# Minibinder design against a bacterial FecR domain protein

The target is a FecR domain-containing protein from bacteria, and the sequence used may be just one domain of it. The site consists mostly of strands, with a few adjoining loops.

Target sequence: MIRGSGEVLVNGKLVSAEQLSSGDSLLVSNASTLSTSSDGSAVFLVGQDAFWLRKNSKVVLNPAIEKNIISGLQLFSGAILSVFAKGNRLLRTPTALIGIKGTGAYLEFD

Starting binder, 82 residues: SEELFKLFADLQVIFENVRSDEEIVELFRKIIEVKAEFYPDYSVDVRLSYKYKDGNLKVPIFAEEGKDFFIELGNGEKFYFN

The binder lays two helices across the target around Trp52 and Leu81, and pairs two strands with the target's backbone between Leu97 and Glu108. Each variant swaps binder residues in the running best and is compared with it. All structures and effects on binding are computed predictions, not measurements.

## 1. Phe5Leu

Binder Phe5, in the first helix, rests on target Met1, Ile2, Arg3, Val43, Phe44 and Leu45. With leucine there, the modelled interaction gets weaker, and the swap is dropped. Leu5 reaches only target Met1 and Leu45, so it is probably too short to cover this broad patch.

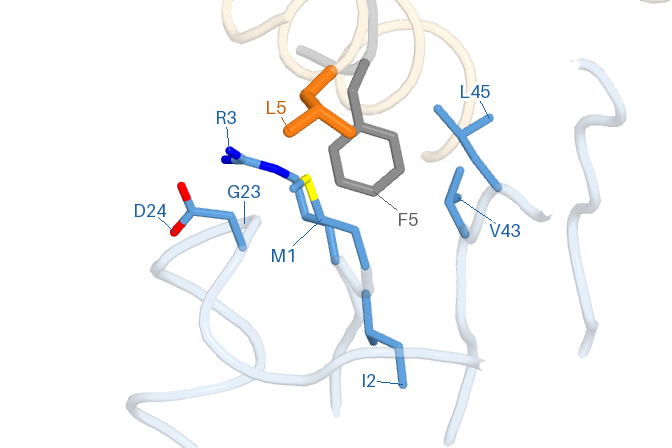
Phe5Leu near target Met1, Arg3, Val43 and Leu45, with the old side chain gray, the new one orange and target residues blue. Throughout, dashed lines are the polar contacts of just the one model drawn; the text counts only contacts that most of the models share.

## 2. Ile31Met

Binder Ile31, in the second helix, sits against target Trp52, Leu81 and Val83. The swap is predicted to be strongly deleterious and is discarded. Met31 keeps the latter two partners but loses Trp52, as does binder Phe8, and binder Phe15 loses its backbone hydrogen bond to target Arg54. Compact, branched isoleucine may help seat both helices around the tryptophan.

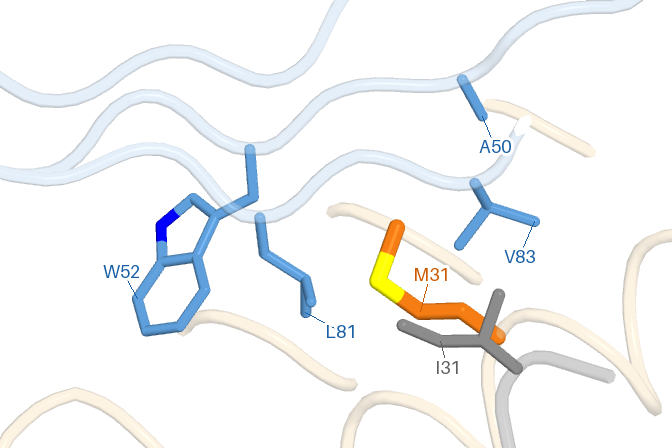
Ile31Met with target Ala50, Trp52, Leu81 and Val83.

## 3. Glu16Arg and Lys35Gln

Binder Glu16 touches and hydrogen-bonds to target Ser41, while binder Lys35 bonds to the backbone of target Gln48. This variant is a much poorer predicted binder and is set aside. It has no reliable pose from which to read contacts. An arginine near target Arg54 could bring charge repulsion, but neither swap is tested alone.

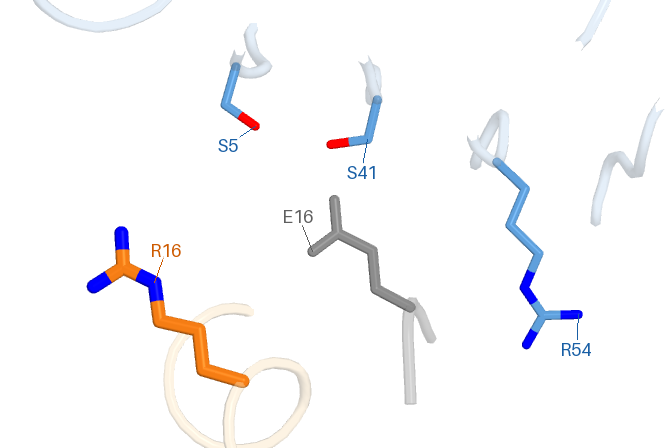
Glu16Arg, overlaid on the earlier design's pose, with target Ser5, Ser41 and Arg54.

## 4. Ile71Arg

Binder Ile71, in the third strand, lies against target Ile98. Arginine is predicted to impair binding severely, so isoleucine stays. The complex can no longer be modelled with confidence. A plausible cause is the cost of putting a long, charged side chain into a hydrophobic contact between paired strands.

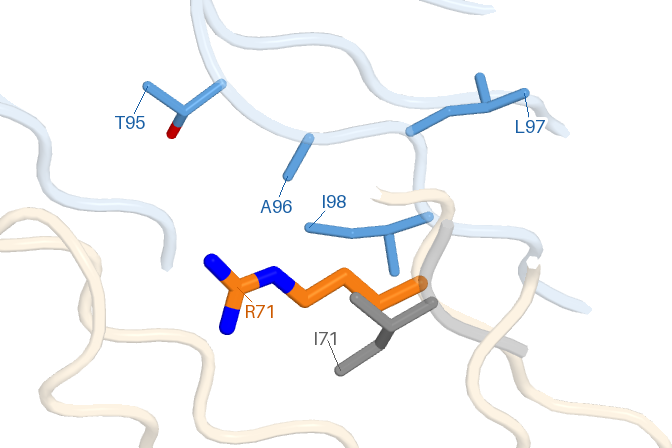
Ile71Arg with target Thr95, Ala96, Leu97 and Ile98.

## 5. Ala9Ser and Ile71Val

Binder Ala9 touches target Arg3, and binder Ile71 touches target Ile98. Although both swaps are chemically modest, together they are expected to hurt binding badly and are not kept. The pose is again uncertain. Valine may leave a gap beside the target's Ile98, or serine may destabilize the first helix, and this variant cannot separate the two.

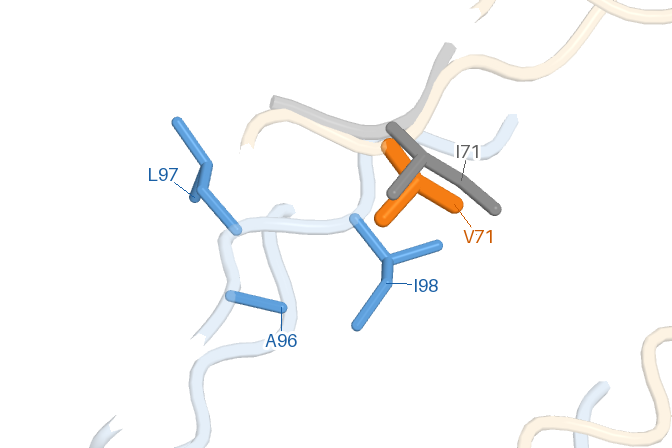
Ile71Val with target Ala96, Leu97 and Ile98.

## 6. Ile31Trp and Tyr42Ile

Binder Ile31 contacts target Trp52, Leu81 and Val83, and the binder's loop residue Tyr42 hydrogen-bonds to the backbone of target Phe84. The modelled interaction gets weaker, and the pair is dropped.

Trp31 extends its reach to target Val43, Ala50 and Phe51, but binder Phe8 and Phe15 come off target Trp52. Ile42 finds no lasting partner. The bulky ring may displace useful neighbors, though the change at position 42 could also contribute.

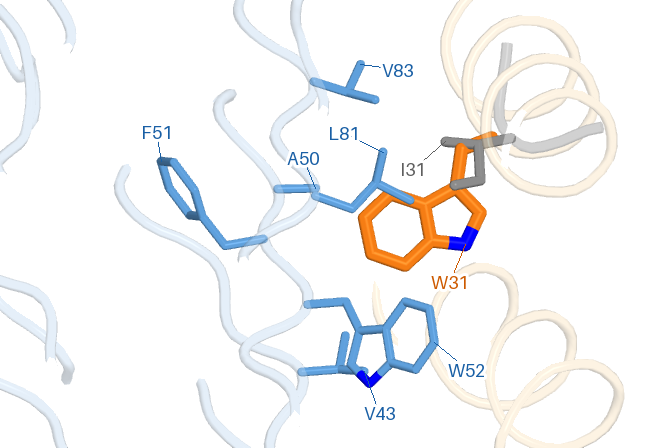
Ile31Trp among target Val43, Ala50, Phe51, Trp52, Leu81 and Val83.

## 7. Phe5Met and Gly74Ala

Binder Phe5 covers the target patch that includes Met1, Arg3 and Leu45, and binder Gly74 shares a backbone hydrogen bond with target Thr95. The pair is predicted to improve binding and enters the running best.

Met5 retains most of the patch, including the target's Arg3, Val43 and Phe44, which leucine missed. Ala74 keeps the backbone bond and adds packing against Thr95. Methionine's flexible reach, alanine's added methyl group or both could explain the gain.

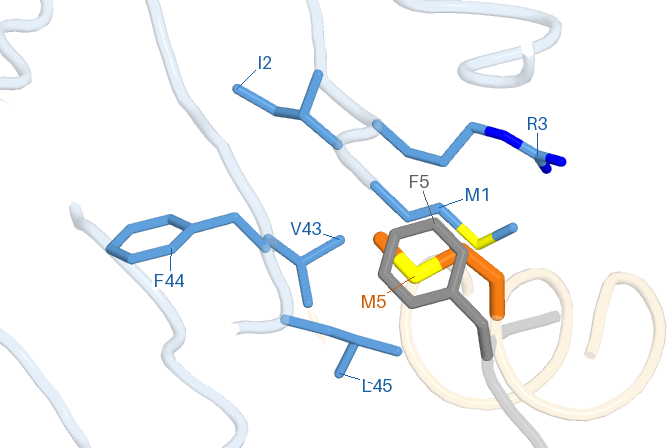
Phe5Met with target Met1, Ile2, Arg3, Val43, Phe44 and Leu45.

## 8. Pro60Leu

Binder Pro60, in the second strand, only grazes target Tyr106 in the running best. The modelled interaction gets much stronger with leucine, which is carried forward.

Leu60 both packs against target Tyr106 and forms a backbone hydrogen bond with it. Proline has no amide hydrogen to donate and fits poorly in a sheet, so replacing it probably allows more regular strand pairing. Elsewhere, binder Phe15 gains contact with target Ile80 and binder Phe70 with target Ile98, while binder Lys35 and Asp68 lose hydrogen bonds.

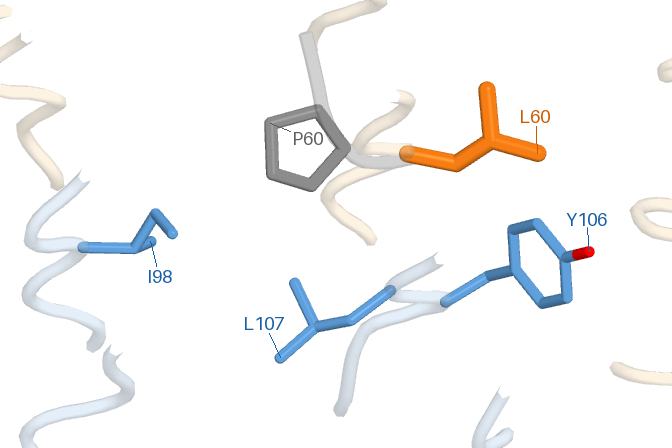
Pro60Leu with target Ile98, Tyr106 and Leu107.

## 9. Asp41Ser and Val59Ala

Binder Asp41 sits in a loop with no regular target partner, while binder Val59 meets target Ile98 and Leu107. The pair is predicted to be neutral and is not adopted. Ser41 in the binder stays out of contact, and Ala59 only brushes target Ile98, Tyr106 and Leu107. The strand's backbone pairing may be enough to tolerate this thinner packing.

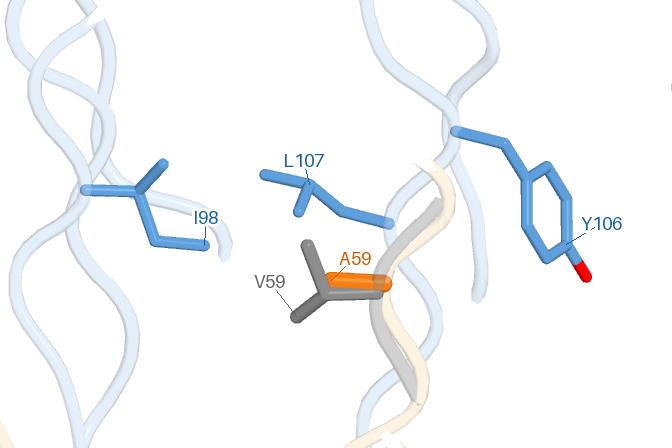
Val59Ala with target Ile98, Tyr106 and Leu107.

## 10. Phe69Gln and Ile71Tyr

In the binder's third strand, Phe69 leans on target Ile100 and Ile71 on target Ile98. The variant is a poorer predicted binder, so the running best stands.

Gln69 makes a backbone hydrogen bond with target Lys101. Tyr71 bonds to the backbone of target Gly99 and contacts a new surface including Asn88, Arg89 and Ile100. Binder Asp68 loses its salt bridge to target Lys101. The strand appears to slip along the target, perhaps because the more polar pair fits the original hydrophobic seats poorly.

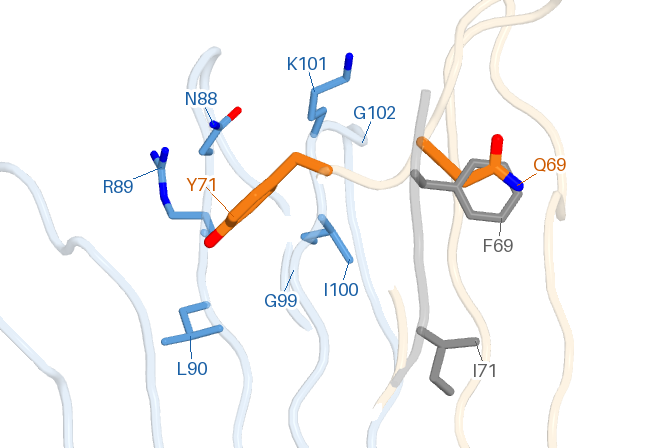
Phe69Gln and Ile71Tyr, with the old binder overlaid on the new pose, near target Asn88, Arg89, Gly99, Ile100 and Lys101.

## 11. Asp54Glu

Binder Asp54, in the first strand, has no consistent contact with the target. Predicted binding is essentially unchanged, and the swap is left out. Glu54 also stays clear of the target and keeps the same charge, which probably explains the result despite small contact shifts along the helices.

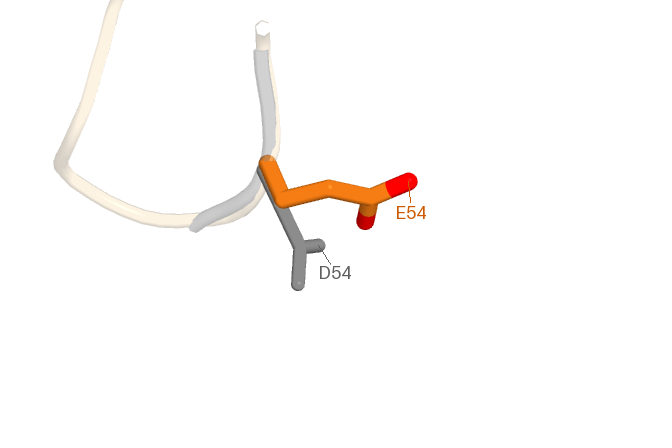
Asp54Glu, with no target residue near enough to be drawn.

## 12. Phe15Tyr and Leu27His

Binder Phe15 nestles among target Trp52, Arg54, Ile80, Leu81 and Tyr106, with a backbone hydrogen bond to Arg54. Binder Leu27 touches target Leu81. The swaps are expected neither to help nor to hurt, and are not kept.

Tyr15 retains only a light touch on target Arg54, while His27 contacts target Trp52 as well as Leu81. Binder Glu16 bonds to target Arg54, and binder Glu64 forms a salt bridge with target Lys86. These gains may offset the lost packing.

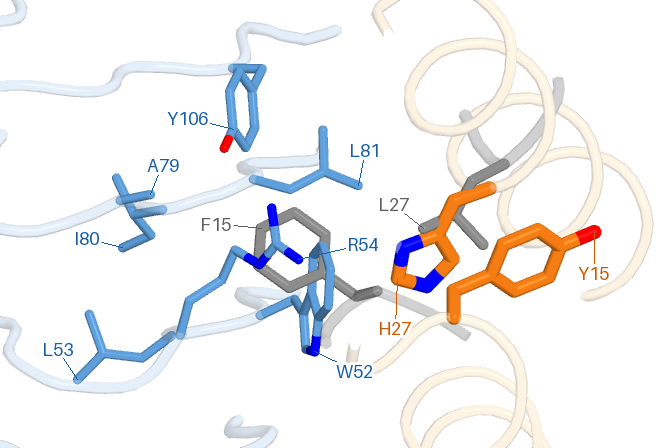
Phe15Tyr and Leu27His with target Trp52, Arg54, Ile80, Leu81 and Tyr106.

## 13. Tyr42Phe

In the running best, binder Tyr42 skims target Val83, Phe84 and Thr103. Removing its hydroxyl is predicted to be neutral, and tyrosine is retained. Phe42 settles against target Val83, suggesting that the hydroxyl contributes little in this pose.

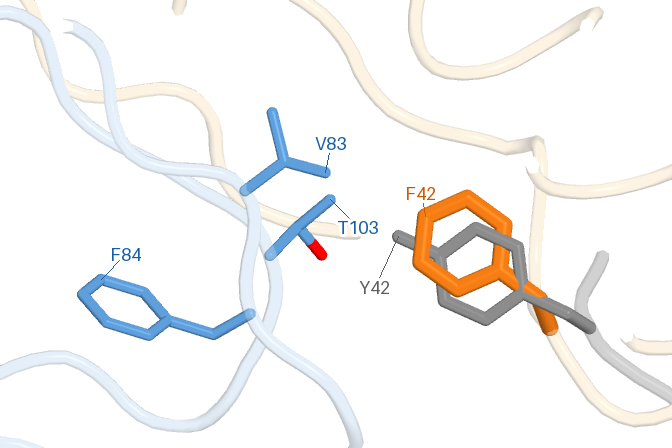
Tyr42Phe with target Val83, Phe84 and Thr103.

## 14. Gln12Leu and Lys35Met

Binder Gln12 contacts target Ser41, Ala42 and Trp52, hydrogen-bonding to Ser41 and the backbone of Leu53. Binder Lys35 bonds to the backbone of target Gln48. Together the swaps are predicted to be beneficial, and both join the running best.

Leu12 gives up the hydrogen bonds but keeps the packing and adds target Val43, while Met35 rests on target Ala50. Binder Phe8 also gains target Val43, and binder Phe15 gains target Leu53. Nonpolar side chains probably suit this largely hydrophobic face better than polar groups that must shed water, though the share of each swap is unknown.

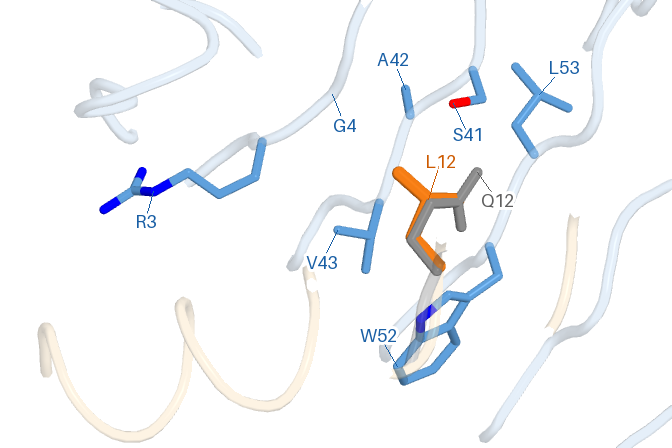
Gln12Leu with target Ser41, Ala42, Val43, Trp52 and Leu53.

## 15. Lys6Asp

Binder Lys6, in the first helix, has no stable target partner. Reversing its charge leaves the modelled interaction about as strong as before, so the swap is not adopted. Asp6 does form a salt bridge with target Arg3. A charge pair at the edge of an interface competes with water, which may be why it adds so little.

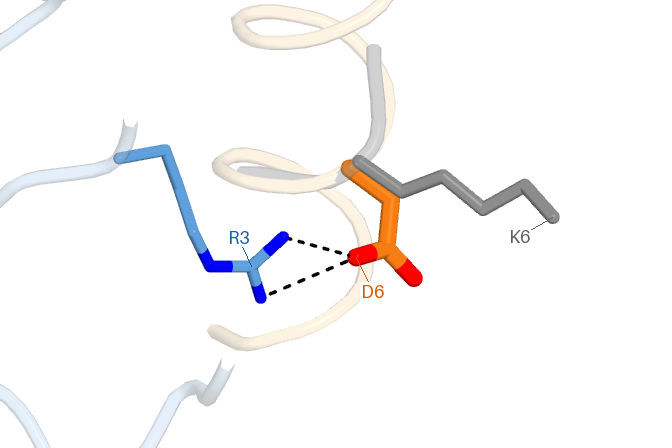
Lys6Asp with target Arg3.

## 16. Tyr42Phe and Asp68Ser

Binder Tyr42 now lies on target Val83, Phe84 and Ala85 and hydrogen-bonds to the backbones of target Gln48, Val83 and Ala85. Binder Asp68 forms a salt bridge with target Lys101. The pair is predicted to be neutral and is left out.

Phe42 preserves the packing without the hydrogen bonds, and Ser68 hydrogen-bonds to target Lys101 in place of the salt bridge. As in the earlier phenylalanine variant, the hydroxyl at position 42 seems dispensable.

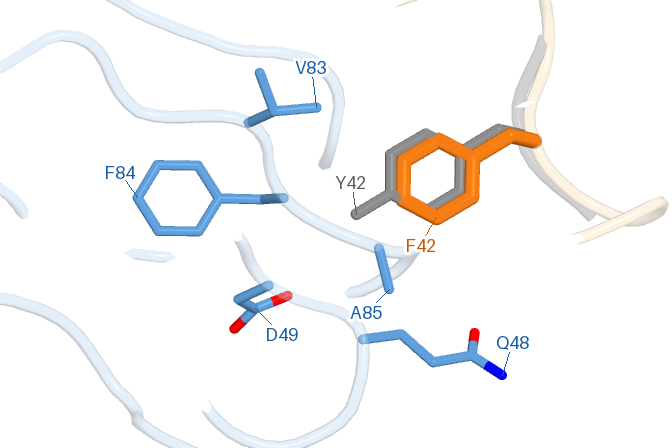
Tyr42Phe with target Gln48, Val83, Phe84 and Ala85.

## 17. Glu2Lys and Asn56Gly

Binder Glu2 forms a salt bridge with target Arg3. Binder Asn56 touches target Phe109 and Asp110, bonding to the latter through both side chain and backbone. Predicted binding holds level, and the running best is unchanged.

Lys2 only glances off target Arg3 and Asp24, while Gly56 keeps just the backbone bond to target Asp110. The lost side-chain contacts probably matter little at these margins of the site.

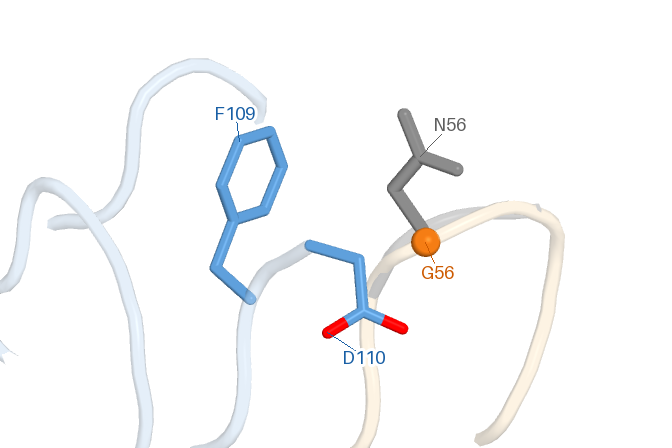
Asn56Gly with target Phe109 and Asp110.

## 18. Leu57Pro and Phe69Asp

Binder Leu57, in the second strand, contacts target Thr93 and Phe109, and binder Phe69 contacts target Ile100. The swaps are predicted to impair binding and are discarded.

Pro57 touches target Thr93 and Ala96 but loses Phe109. Nearby, binder Asn56 loses its backbone pairing with target Asp110, and binder Val59 leaves target Leu107. Asp69 still touches target Ile100 and bonds to the backbones of target Lys101 and Gly102. Proline may fray the strand, or aspartate may be a poor neighbor for isoleucine, and both could apply.

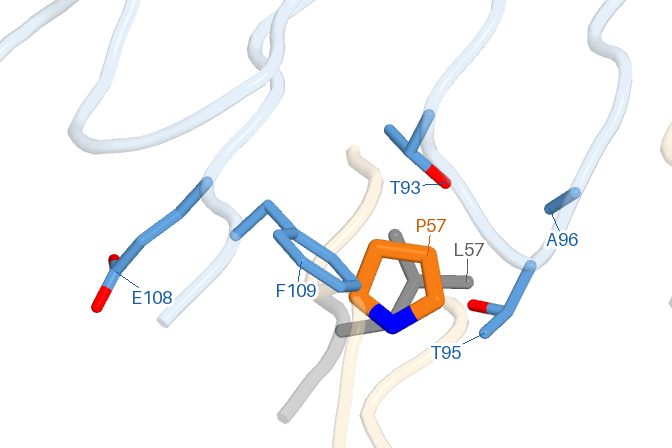
Leu57Pro with target Thr93, Ala96, Glu108 and Phe109.

## 19. Ser1Trp

Ser1, at the binder's amino terminus, makes only faint contact with target Met1. With tryptophan, the modelled interaction gets far weaker, and the swap is dropped. Trp1 packs against target Met1, binder Phe28 gains contact with target Thr103, and binder Phe62 loses its backbone bond to that threonine. These small shifts do not explain so large a decline.

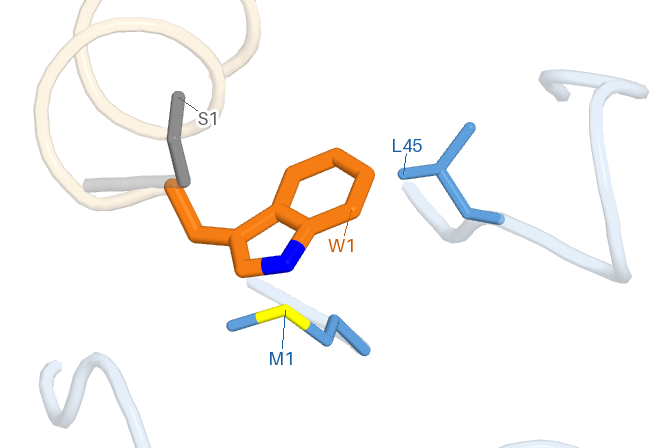
Ser1Trp with target Met1 and Leu45.

## The final design

The best design overall is variant 14, carrying Phe5Met, Gln12Leu, Lys35Met, Pro60Leu and Gly74Ala. It is a far better predicted binder than the starting design, and its interface is modelled with confidence.

Final sequence: SEELMKLFADLLVIFENVRSDEEIVELFRKIIEVMAEFYPDYSVDVRLSYKYKDGNLKVLIFAEEGKDFFIELANGEKFYFN

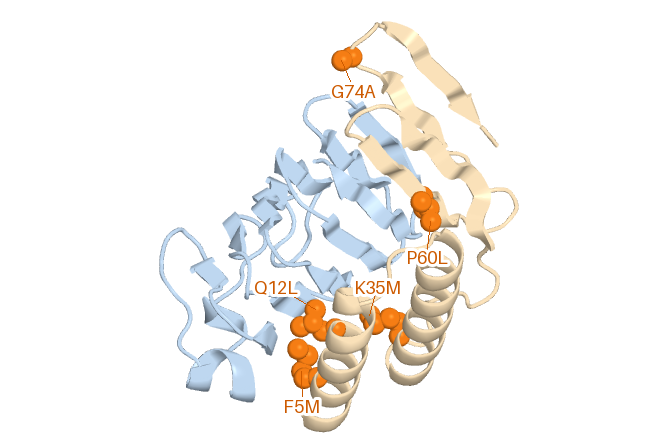
The final complex, with the target pale blue, the binder pale orange and the side chains that differ from the start as orange spheres.

## What this target wants from a binder

The predictions favor well-fitted hydrophobic packing over the target's Val43, Ala50, Trp52, Leu81 and Val83. In the binder's helices, Phe8, Leu12, Phe15, Phe28, Ile31 and Met35 supply it. Position 31 does best with compact isoleucine, while position 5 seems to need the reach of methionine or phenylalanine. An aromatic ring serves at position 42, with or without a hydroxyl. Leu12 with Met35, and Met5 with Ala74, are supported only as pairs.

The predictions also favor regular backbone pairing with the target's strands. Leucine in place of proline at binder position 60 gives the clearest predicted gain. Binder Leu57, Phe69 and Ile71 are best kept as hydrophobic partners for target Phe109, Ile100 and Ile98, respectively, although only position 71 is tested alone.

Things to avoid are proline in the pairing strands, charged or polar replacements at binder positions 69 and 71, swaps that pull binder Phe8 off target Trp52, and tryptophan at the binder's amino terminus. Adding or removing peripheral salt bridges makes little predicted difference, and a variant that gains contacts can still be a poorer predicted binder.